A binder that covers exposed aromatic and aliphatic side chains must also accommodate the polar groups among them, which give up their water as the interface closes. That was the problem posed by this site on a bacterial GyrI-like domain-containing protein, where tyrosine, phenylalanine and leucine sat alongside histidine, glutamine and asparagine.

The target sequence: MSPHIKLLPPKKLIGMSIDTSIADYGAPGLWQRFMPQVKSIENKIGGEKYSIQIYDKLFSYSDFHPKLVFKYWAATEVQSFESVPKEMETLELPGGKYAVFIHKGTMANFQKTLNFIHLKWLPDSEFELDHRPHFEVLDYRYLGPQNPESQEEVWVPIK

The starting design, a 93-residue minibinder: MSEEERERKEELREELEEALDEILDLFELIKRRARERGGKLNKSEVFAALELYKSVQLMKKLLPYIPDVDKIEEKVEILEEEFDEIKEIVRKQ

Modelled complex:
């Protein structure tokens, strides 16, 4: 499995966020709240959805544990922040270099894709993991978490 | 319980055992890499360890629905101990 190396321009996103952890993972509930309200977002660019994980500098190698809190976002890209729905927030996603992988399969198999990226591909590559958001892009190829033909893009920040 | 349901539960048990064995191998790989680098893990290895631990915890939630789980429970306990060692490596660096 080989990624495409891409340079991402900065993106403007509108969505919803929560503070969460692996031990008390809240992403499914966030998507249940976000999806019914997506049509209220004006000036959307495309139909893609963004699943974004942001670790602050407290998640250094010395502070790691399963209850470490990180910011999780469900979002869509917009042209401007002129019209932000009342229950939503803005995020500027920084640009830069990414390794982009395609996950094909169910969400239950997603871990195998991440293990390959972090334990096999990245260590053998010329790149290192960068301190920028990690995210997945859900587009027309995404068919739901239980469909084995579903595909999604996995964007890994590299330097 | 029907014979078909029993067969399906036995297949799930075998899948869980295989998955737990694979996770153990990956925790050992992570620990070996730390030893090779003076007790340090990079961010990528830390993320992988977190995701592996999450998988172990989700598999634990399936155990009440599976017959004859004593060996699987032992494997889960071993994996939780292995993860605690990885946590200590990360905490010290």
């Amino acid at each position: 499995m080989s990624p495409h190396i891409k340079l991402l321009p900065p993106k403007k996103l509108i969505g919803m966020s929560i503070d969460t952890s692996i031990a008390d993972y809240g992403a499914p509930g966030l998507w249940q709240r976000f999806m019914p309200q997506v049509k209220s977002i004006e000036n959307k660019i495309g139909g893609e959805k963004y699943s974004i994980q942001i670790y602050d500098k407290l998640f250094s190698y010395s502070d790691f544990h399963p209850k470490l809190v990180f910011k999780y976002w469900a979002a869509t890209e917009v042209q401007s922040f002129e019209s932000v729905p009342k229950e939503m927030e803005t995020l500027e996603l920084p640009g830069g270099k990414y390794a982009v992988f395609i996950h094909k399969g169910t969400m239950a198999n997603f871990q195998k894709t991440l293990n390959f990226i972090h334990l096999k591909w990245l260590p053998d590559s010329e790149f290192e993991l960068d301190h920028r958001p990690h995210f997945e892009v859900l587009d027309y190829r995404y068919l739901g978490p239980q469909n084995p033909e579903s595909q999604e893009e996995v964007w890994v920040p590299i330097k | 319980m029907s014979e078909e349901e029993r067969e399906r539960k036995e297949e799930l048990r075998e899948e869980l055992e295989e998955a737990l064995d694979e996770i153990l191998d990956l925790f050992e790989l992570i620990k070996r890499r730390a030893r090779e680098r003076g007790g340090k893990l990079n961010k990528s290895e830390v993320f992988a360890a977190l995701e592996l631990y999450k998988s172990v915890q989700l598999m634990k939630k399936l155990l009440p629905y599976i017959p004859d789980v004593d060996k699987i429970e032992e494997k889960v306990e071993i994996l939780e101990e292995e993860f605690d060692e990885i946590k200590e490596i990360v905490r010290k660096q």

The binder's second helix ran across the site, flanked by its first and third. Each trial altered the parent, meaning the best design up to that point. All structures and outcomes here are a model's predictions, plausible but untested by experiment.

The first trial paired Ser44Leu with Ser55Tyr, both in the second helix. Ser44 had hydrogen-bonded to the backbone and side chain of the target's His118, while Ser55 only grazed its Gln111. The modelled interaction got weaker, and the variant had no reliable placement on the target. Leucine cannot replace a hydroxyl's hydrogen bonds, though the much bulkier tyrosine may also have contributed.

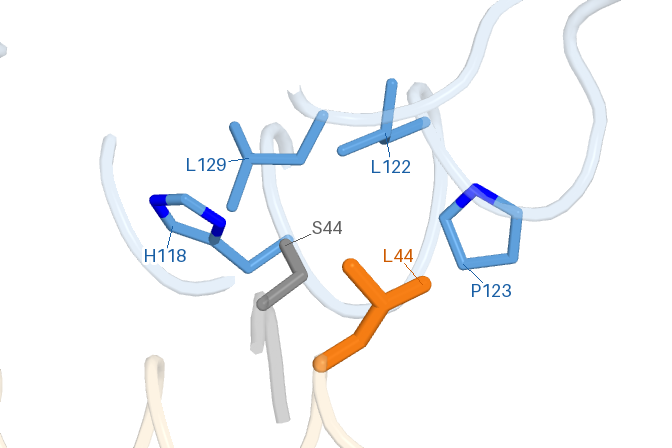
Ser44Leu near His118, Leu122, Pro123 and Leu129, with the old side chain in gray, the new one in orange and target residues in blue. Here and below, any dashes link polar atoms that lie close in one sampled model; some don't hold up in repeat predictions, and the text doesn't count them.

Trial 2 combined Arg33Gln and Ala48Asn. Both original residues met the target's Leu119: Arg33 hydrogen-bonded to its backbone from the first helix, and Ala48 rested against it from the second. Predicted affinity was lower, with the binding geometry left uncertain. Glutamine may have been too short to reach, or asparagine too polar beside a leucine.

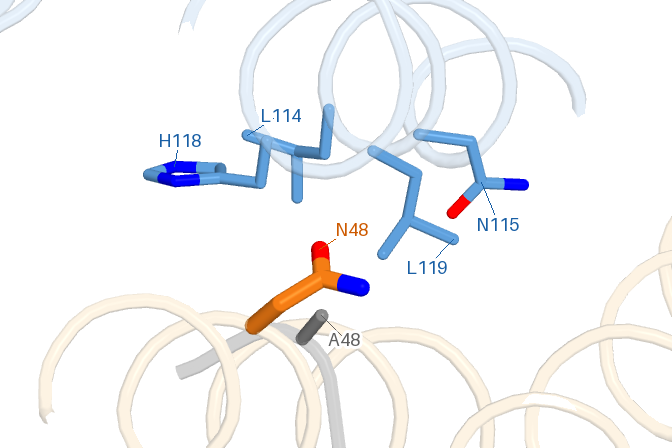
Ala48Asn beside the target's Leu114, Asn115, His118 and Leu119.

Trial 3 introduced Lys54Leu and Phe83Leu. Lys54 had lain along the target's Ile22 and Tyr25, and Phe83, in the third helix, against its Phe64 and Pro66. The pair weakened the modelled interaction. No dependable structure emerged, but leucine offers neither lysine's reach nor phenylalanine's flat face, and either loss could have mattered.

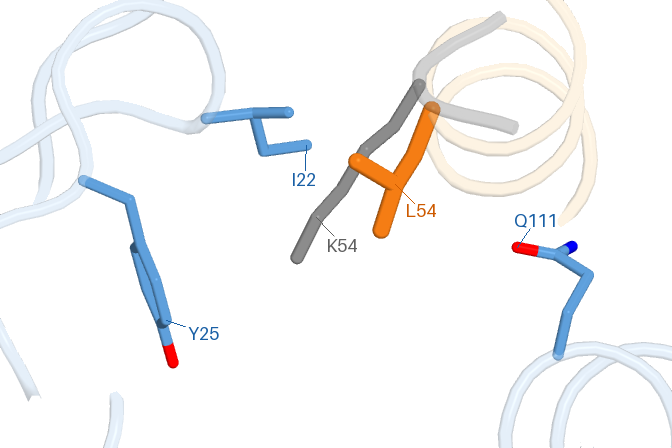
Lys54Leu with the target's Ile22, Tyr25 and Gln111.

In trial 4, Arg33Ala changed the hydrogen-bonding partner of the target's Leu119 backbone, and Glu51Arg changed a residue touching its Leu114. Predicted affinity came out lower, and the model could not settle on an arrangement. Alanine's side chain cannot hydrogen-bond, while the other substitution reversed a charge within the interface. Their effects could not be separated.

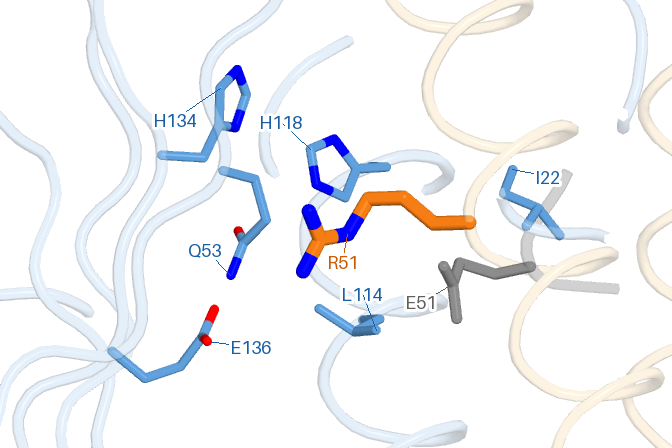
Glu51Arg among the target's Ile22, Gln53, Leu114, His118, His134 and Glu136.

Trial 5 made Leu50Trp and Lys61Arg in the second helix. Leu50 had touched the target's Ile22 and Phe64, whereas Lys61 had no lasting partner. The modelled interaction got stronger, and this variant became the parent. The binder shifted, setting Trp50 against the target's Tyr55, Tyr61, Phe64 and Leu68, while Arg61 hydrogen-bonded to the backbone of its Ala23. The broad indole ring probably suited that aromatic cluster, although the arginine and the shift may share the credit.

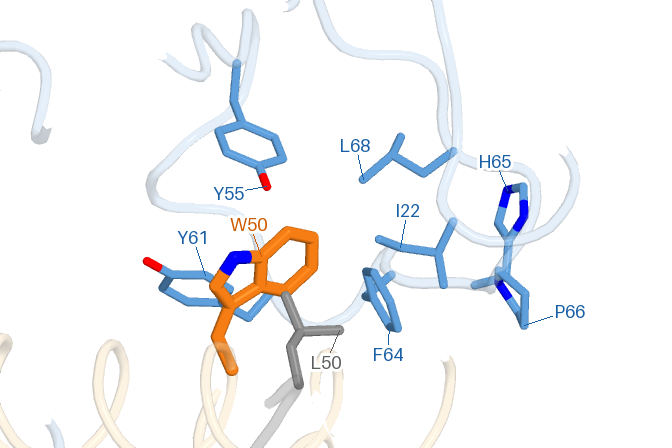
Leu50Trp amid the target's Ile22, Tyr55, Tyr61, Phe64, His65, Pro66 and Leu68.

Trial 6 brought together Leu26Trp, Ser44Arg, Trp50Val and Lys87Ala. On the target, Leu26 had touched Asn115 and Leu119, Ser44 had bonded to His118, and Trp50 had occupied the aromatic cluster. Lys87 had met Ser62 and the backbone of Phe64. Predicted affinity fell sharply, leaving no trustworthy complex. Shrinking tryptophan to valine plausibly emptied the cluster, but the other substitutions clouded the cause.

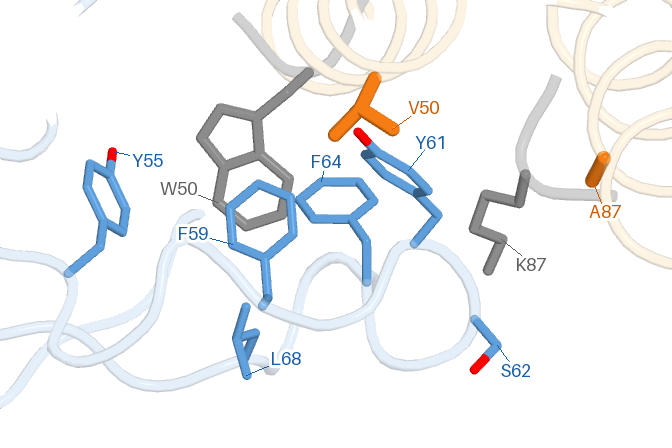
Trp50Val and Lys87Ala with the target's Tyr55, Phe59, Tyr61, Ser62, Phe64 and Leu68.

Trial 7 tested Ser44Arg alone, replacing the serine that hydrogen-bonded to the target's His118. The result was a weaker modelled interaction. Arg44 lay against the target's Leu122 and Pro123 without making the serine's bonds, and the binder's Arg61 lost its backbone bond too. Consistent with the earlier leucine variant, the position seemed to favor a small hydroxyl close to the histidine.

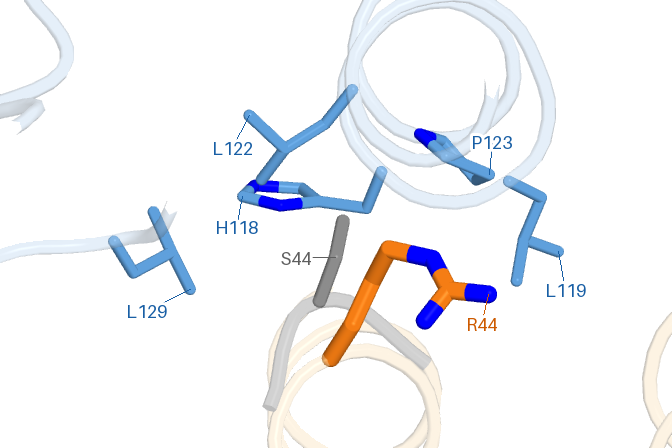
Ser44Arg near the target's His118, Leu119, Leu122, Pro123 and Leu129.

Trial 8 was Lys54Asp. In this parent, Lys54 hydrogen-bonded to the target's Tyr55 and leaned on its Phe64. Predicted affinity was much lower, and the binder's position became uncertain. Aspartate likely put a poorly hydrated negative charge among aromatic rings. Like the leucine tried earlier, it also lacked lysine's long, amine-tipped chain.

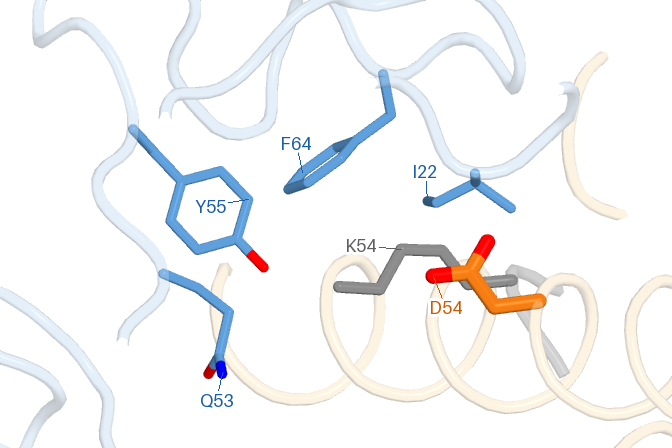
Lys54Asp with the target's Ile22, Gln53, Tyr55 and Phe64.

Trial 9 paired Glu45Asp and Tyr53His, at second-helix positions touching the target's Leu119 and Phe64, respectively. The modelled interaction weakened greatly, with no convincing docked structure. Both replacements were smaller and may have covered their nonpolar partners less well. Aspartate is also a poorer helix former than glutamate.

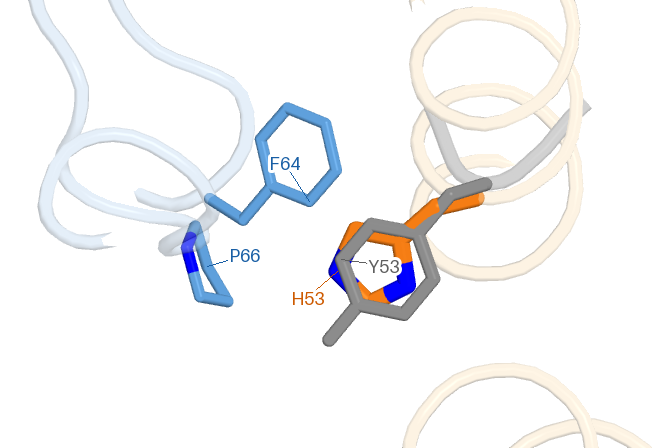
Tyr53His beside the target's Phe64 and Pro66.

Trial 10 combined Ala19Asp, Leu29Ile, Val46Thr and Glu51Tyr. Ala19 and Leu29, in the first helix, had only brushed the target's Gln111 and Leu119. Val46 had touched its Tyr61, and Glu51 its Leu114. A large drop in predicted affinity followed, and the complex could not be placed reliably. Possible causes included threonine's hydroxyl at a nonpolar contact and crowding by the tyrosine.

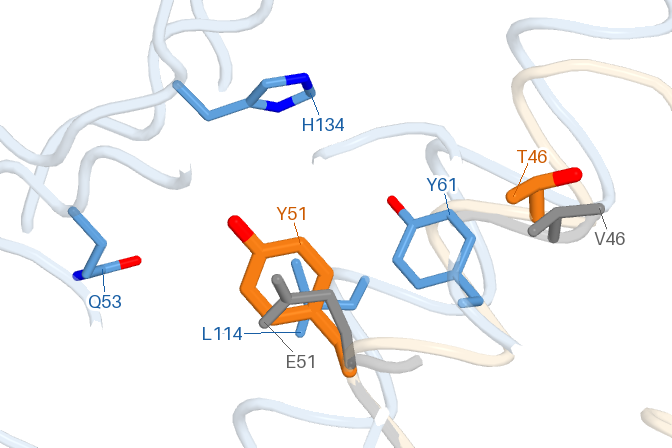
Val46Thr and Glu51Tyr, overlaid on the parent's pose, with the target's Gln53, Tyr61, Leu114 and His134.

Trial 11 made Glu15Phe, Glu22Leu, Arg33Lys and Arg61Tyr. From the first helix, Glu15 had touched the target's Ala108, and Glu22 had hydrogen-bonded to its Gln111 and formed a salt bridge with its Lys112. Arg33 and Arg61 had bonded to the target backbone at Leu119 and Ala23. The modelled interaction was weaker and its geometry unresolved. Disturbing so many polar contacts together may have been costly, but no single substitution could be blamed.

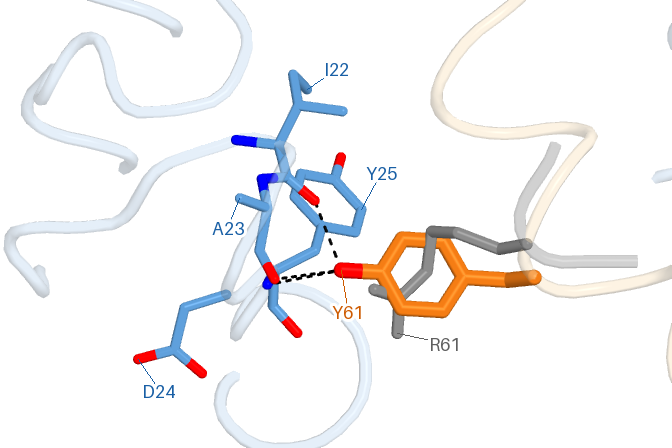
Arg61Tyr near the target's Ile22, Ala23, Asp24 and Tyr25.

In trial 12, Glu22Phe alone replaced the glutamate that paired with the target's Gln111 and Lys112. Predicted affinity rose substantially, making this the new parent. Phe22 lay across the target's Gln111, Lys112 and Asn115. These polar residues have hydrocarbon stems, and covering them with a flat ring was probably worth more than an exposed salt bridge competing with water. Leucine had been tried here only among other changes, so the need for a ring remained an open question.

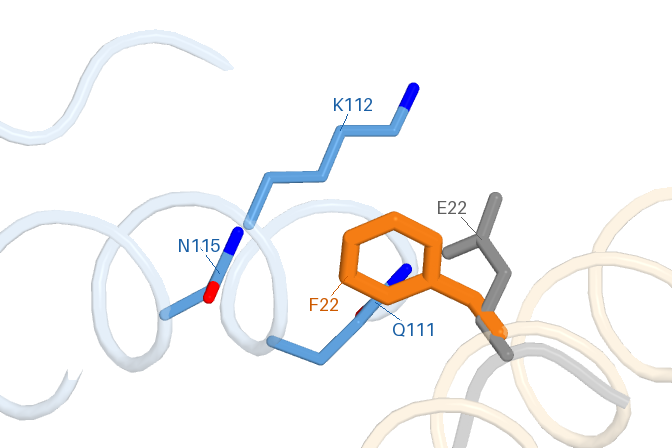
Glu22Phe with the target's Gln111, Lys112 and Asn115.

Trial 13 introduced Phe47Ile, Trp50Phe, Ile66Leu and Lys87Glu. Phe47 had touched the target's His118, Leu129 and His134, Trp50 its Tyr55 and Phe64, and Lys87 its Ser62 and Phe64 backbone. Ile66, in a loop, had no regular partner. The modelled interaction got weaker. On the target, Ile47 reached Tyr61 but left His134, Phe50 kept the tryptophan's partners and added Ile22, and Glu87 moved to His65 and Pro66. Leu66 stayed clear. The smaller ring may have filled the cluster less well, and the binder's Ser44 also lost its bond to the histidine side chain.

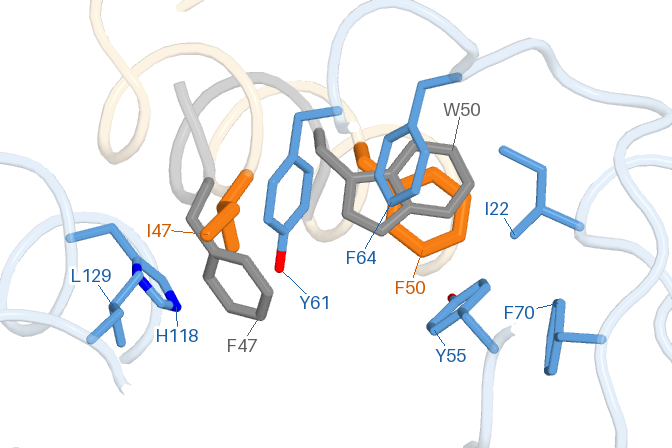
Phe47Ile and Trp50Phe among the target's Ile22, Tyr55, Tyr61, Phe64, Phe70, His118 and Leu129.

Trial 14 paired Lys43Pro with Lys87Ala. Lys43, at the start of the second helix, had sat near the like charge of the target's Lys159, while Lys87 still met its Ser62 and Phe64 backbone. Predicted affinity was much higher, and both substitutions entered the parent. Pro43 nestled against the target's Phe59 and Leu129, and Ala87 against its Phe64. Proline fits well at a helix's beginning, and here it probably traded repulsion for nonpolar contact, though its share was not isolated. The gain came despite the binder's Lys54 losing its hydrogen bonds.

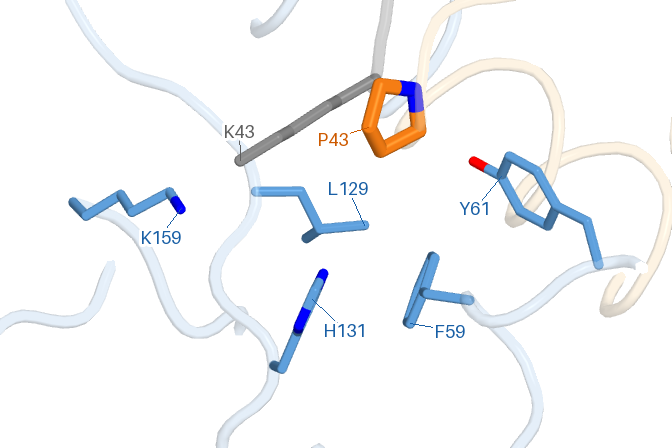
Lys43Pro with the target's Phe59, Tyr61, Leu129, His131 and Lys159.

Trial 15 combined Glu15Leu and Ser55Phe. Glu15 now hydrogen-bonded to the target's Thr106 and touched its Ala108, while Ser55 just skimmed its Phe110 and Leu114. The modelled interaction became far weaker. Leu15 lost the bond and scarcely reached Ala108. Phe55 pressed against the target's Met107, Ala108, Phe110 and Gln111, but the binder's Leu58 and Met59 lost their contacts nearby. The ring may have propped the helix away, compounding the missing hydrogen bond.

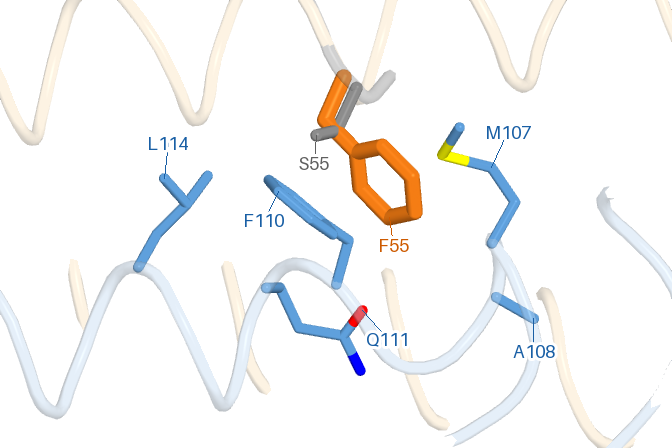
Ser55Phe beside the target's Met107, Ala108, Phe110, Gln111 and Leu114.

Trial 16 was Glu18Lys, at a first-helix position with no persistent target contact. Predicted affinity was essentially unchanged, and the parent was retained. Lys18 found no partner either, so the reversed charge presumably faced water.

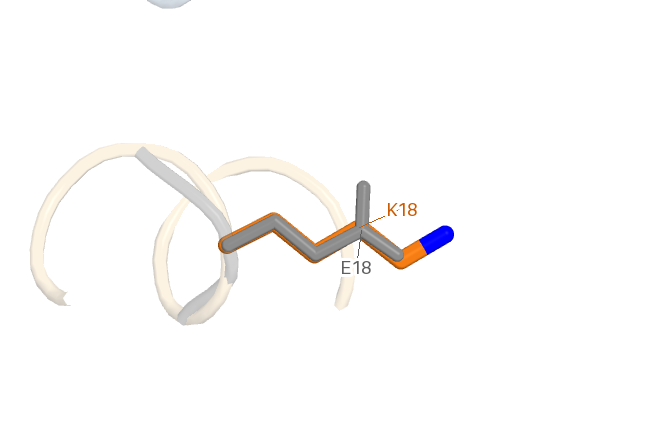
Glu18Lys, with no target residue near enough to draw.

Trial 17 made Pro43Met and Tyr53Val. Pro43 had touched the target's Phe59 and Leu129, and Tyr53 its Ile22 and Pro66. This weakened the modelled interaction. Met43 kept the proline's partners and added the target's His131, but Val53 no longer reached Pro66, and the binder's Ser44 lost contacts with the target's His118. Proline may have been holding the neighboring serine in place, and the tyrosine's reach may also have been missed.

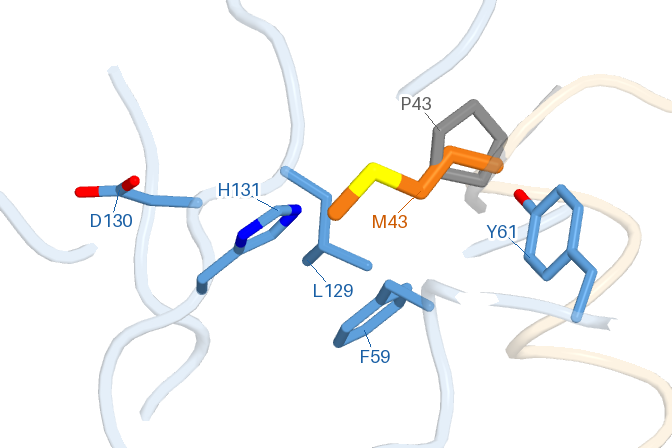
Pro43Met near the target's Phe59, Tyr61, Leu129, Asp130 and His131.

Trial 18 combined Phe47Val, Ser55Leu, Val69Thr and Asp84Glu. Phe47 had touched the target's Tyr55, Leu58, Phe59, His118, Leu129 and His134, while Ser55 barely reached its Phe110 and Leu114. Val69, in a loop, and Asp84, in the third helix, had no stable partners. Predicted affinity was higher, and all four were kept. Val47 retained the target's Phe59, His118, Leu129 and His134, and the binder's Glu51 gained contact with its Tyr55. Leu55 met the target's Met107, Phe110 and Gln111, while Thr69 and Glu84 made no steady contact. Leucine may have filled space that serine left empty without the bulk of an aromatic ring, but the credit belonged to the group.

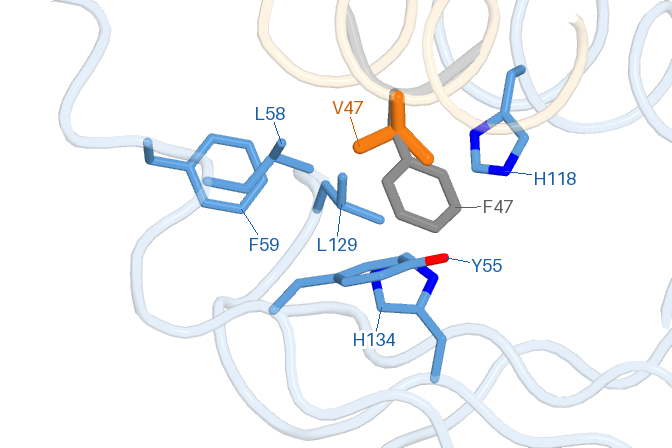
Phe47Val with the target's Tyr55, Leu58, Phe59, His118, Leu129 and His134.

That variant was the best overall, with a confidently modelled interface and much higher predicted affinity than the start. It carried Glu22Phe, Lys43Pro, Phe47Val, Leu50Trp, Ser55Leu, Lys61Arg, Val69Thr, Asp84Glu and Lys87Ala.

The final sequence: MSEEERERKEELREELEEALDFILDLFELIKRRARERGGKLNPSEVVAAWELYKLVQLMKRLLPYIPDTDKIEEKVEILEEEFEEIAEIVRKQ

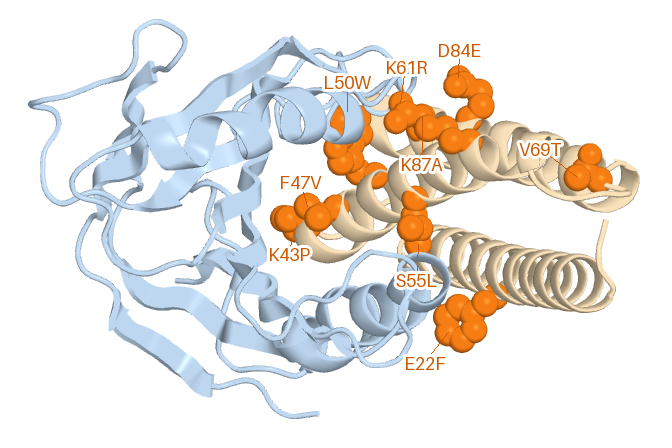
The final complex, with the target in pale blue, the binder in pale orange and side chains that differ from the start as orange spheres.

Against this target, the predictions favor nonpolar side chains sized to each patch. The clearest case is phenylalanine at binder position 22, over the target's Gln111, Lys112 and Asn115. With support only from combined substitutions, they also favor tryptophan at 50 in the cluster around the target's Tyr55 and Phe64, proline at 43 by its Phe59 and Leu129, and leucine at 55 by its Met107 and Phe110. Valine at 47 and alanine at 87 fit alongside these, and Tyr53 and Phe83 appear worth keeping against the target's Pro66.

Among the binder's polar residues, the predictions most directly support a small hydroxyl at 44 for the target's His118 and a long lysine at 54. More tentatively, they favor arginines at 33 and 61 for backbone hydrogen bonds, and glutamates at 15 and 51 for the target's Thr106 and Tyr55. They argue against bulk at 44 and aspartate at 54, and, less certainly, against an aromatic ring at 55, smaller residues at 50 or 53, and a positive charge at 43 near the target's Lys159.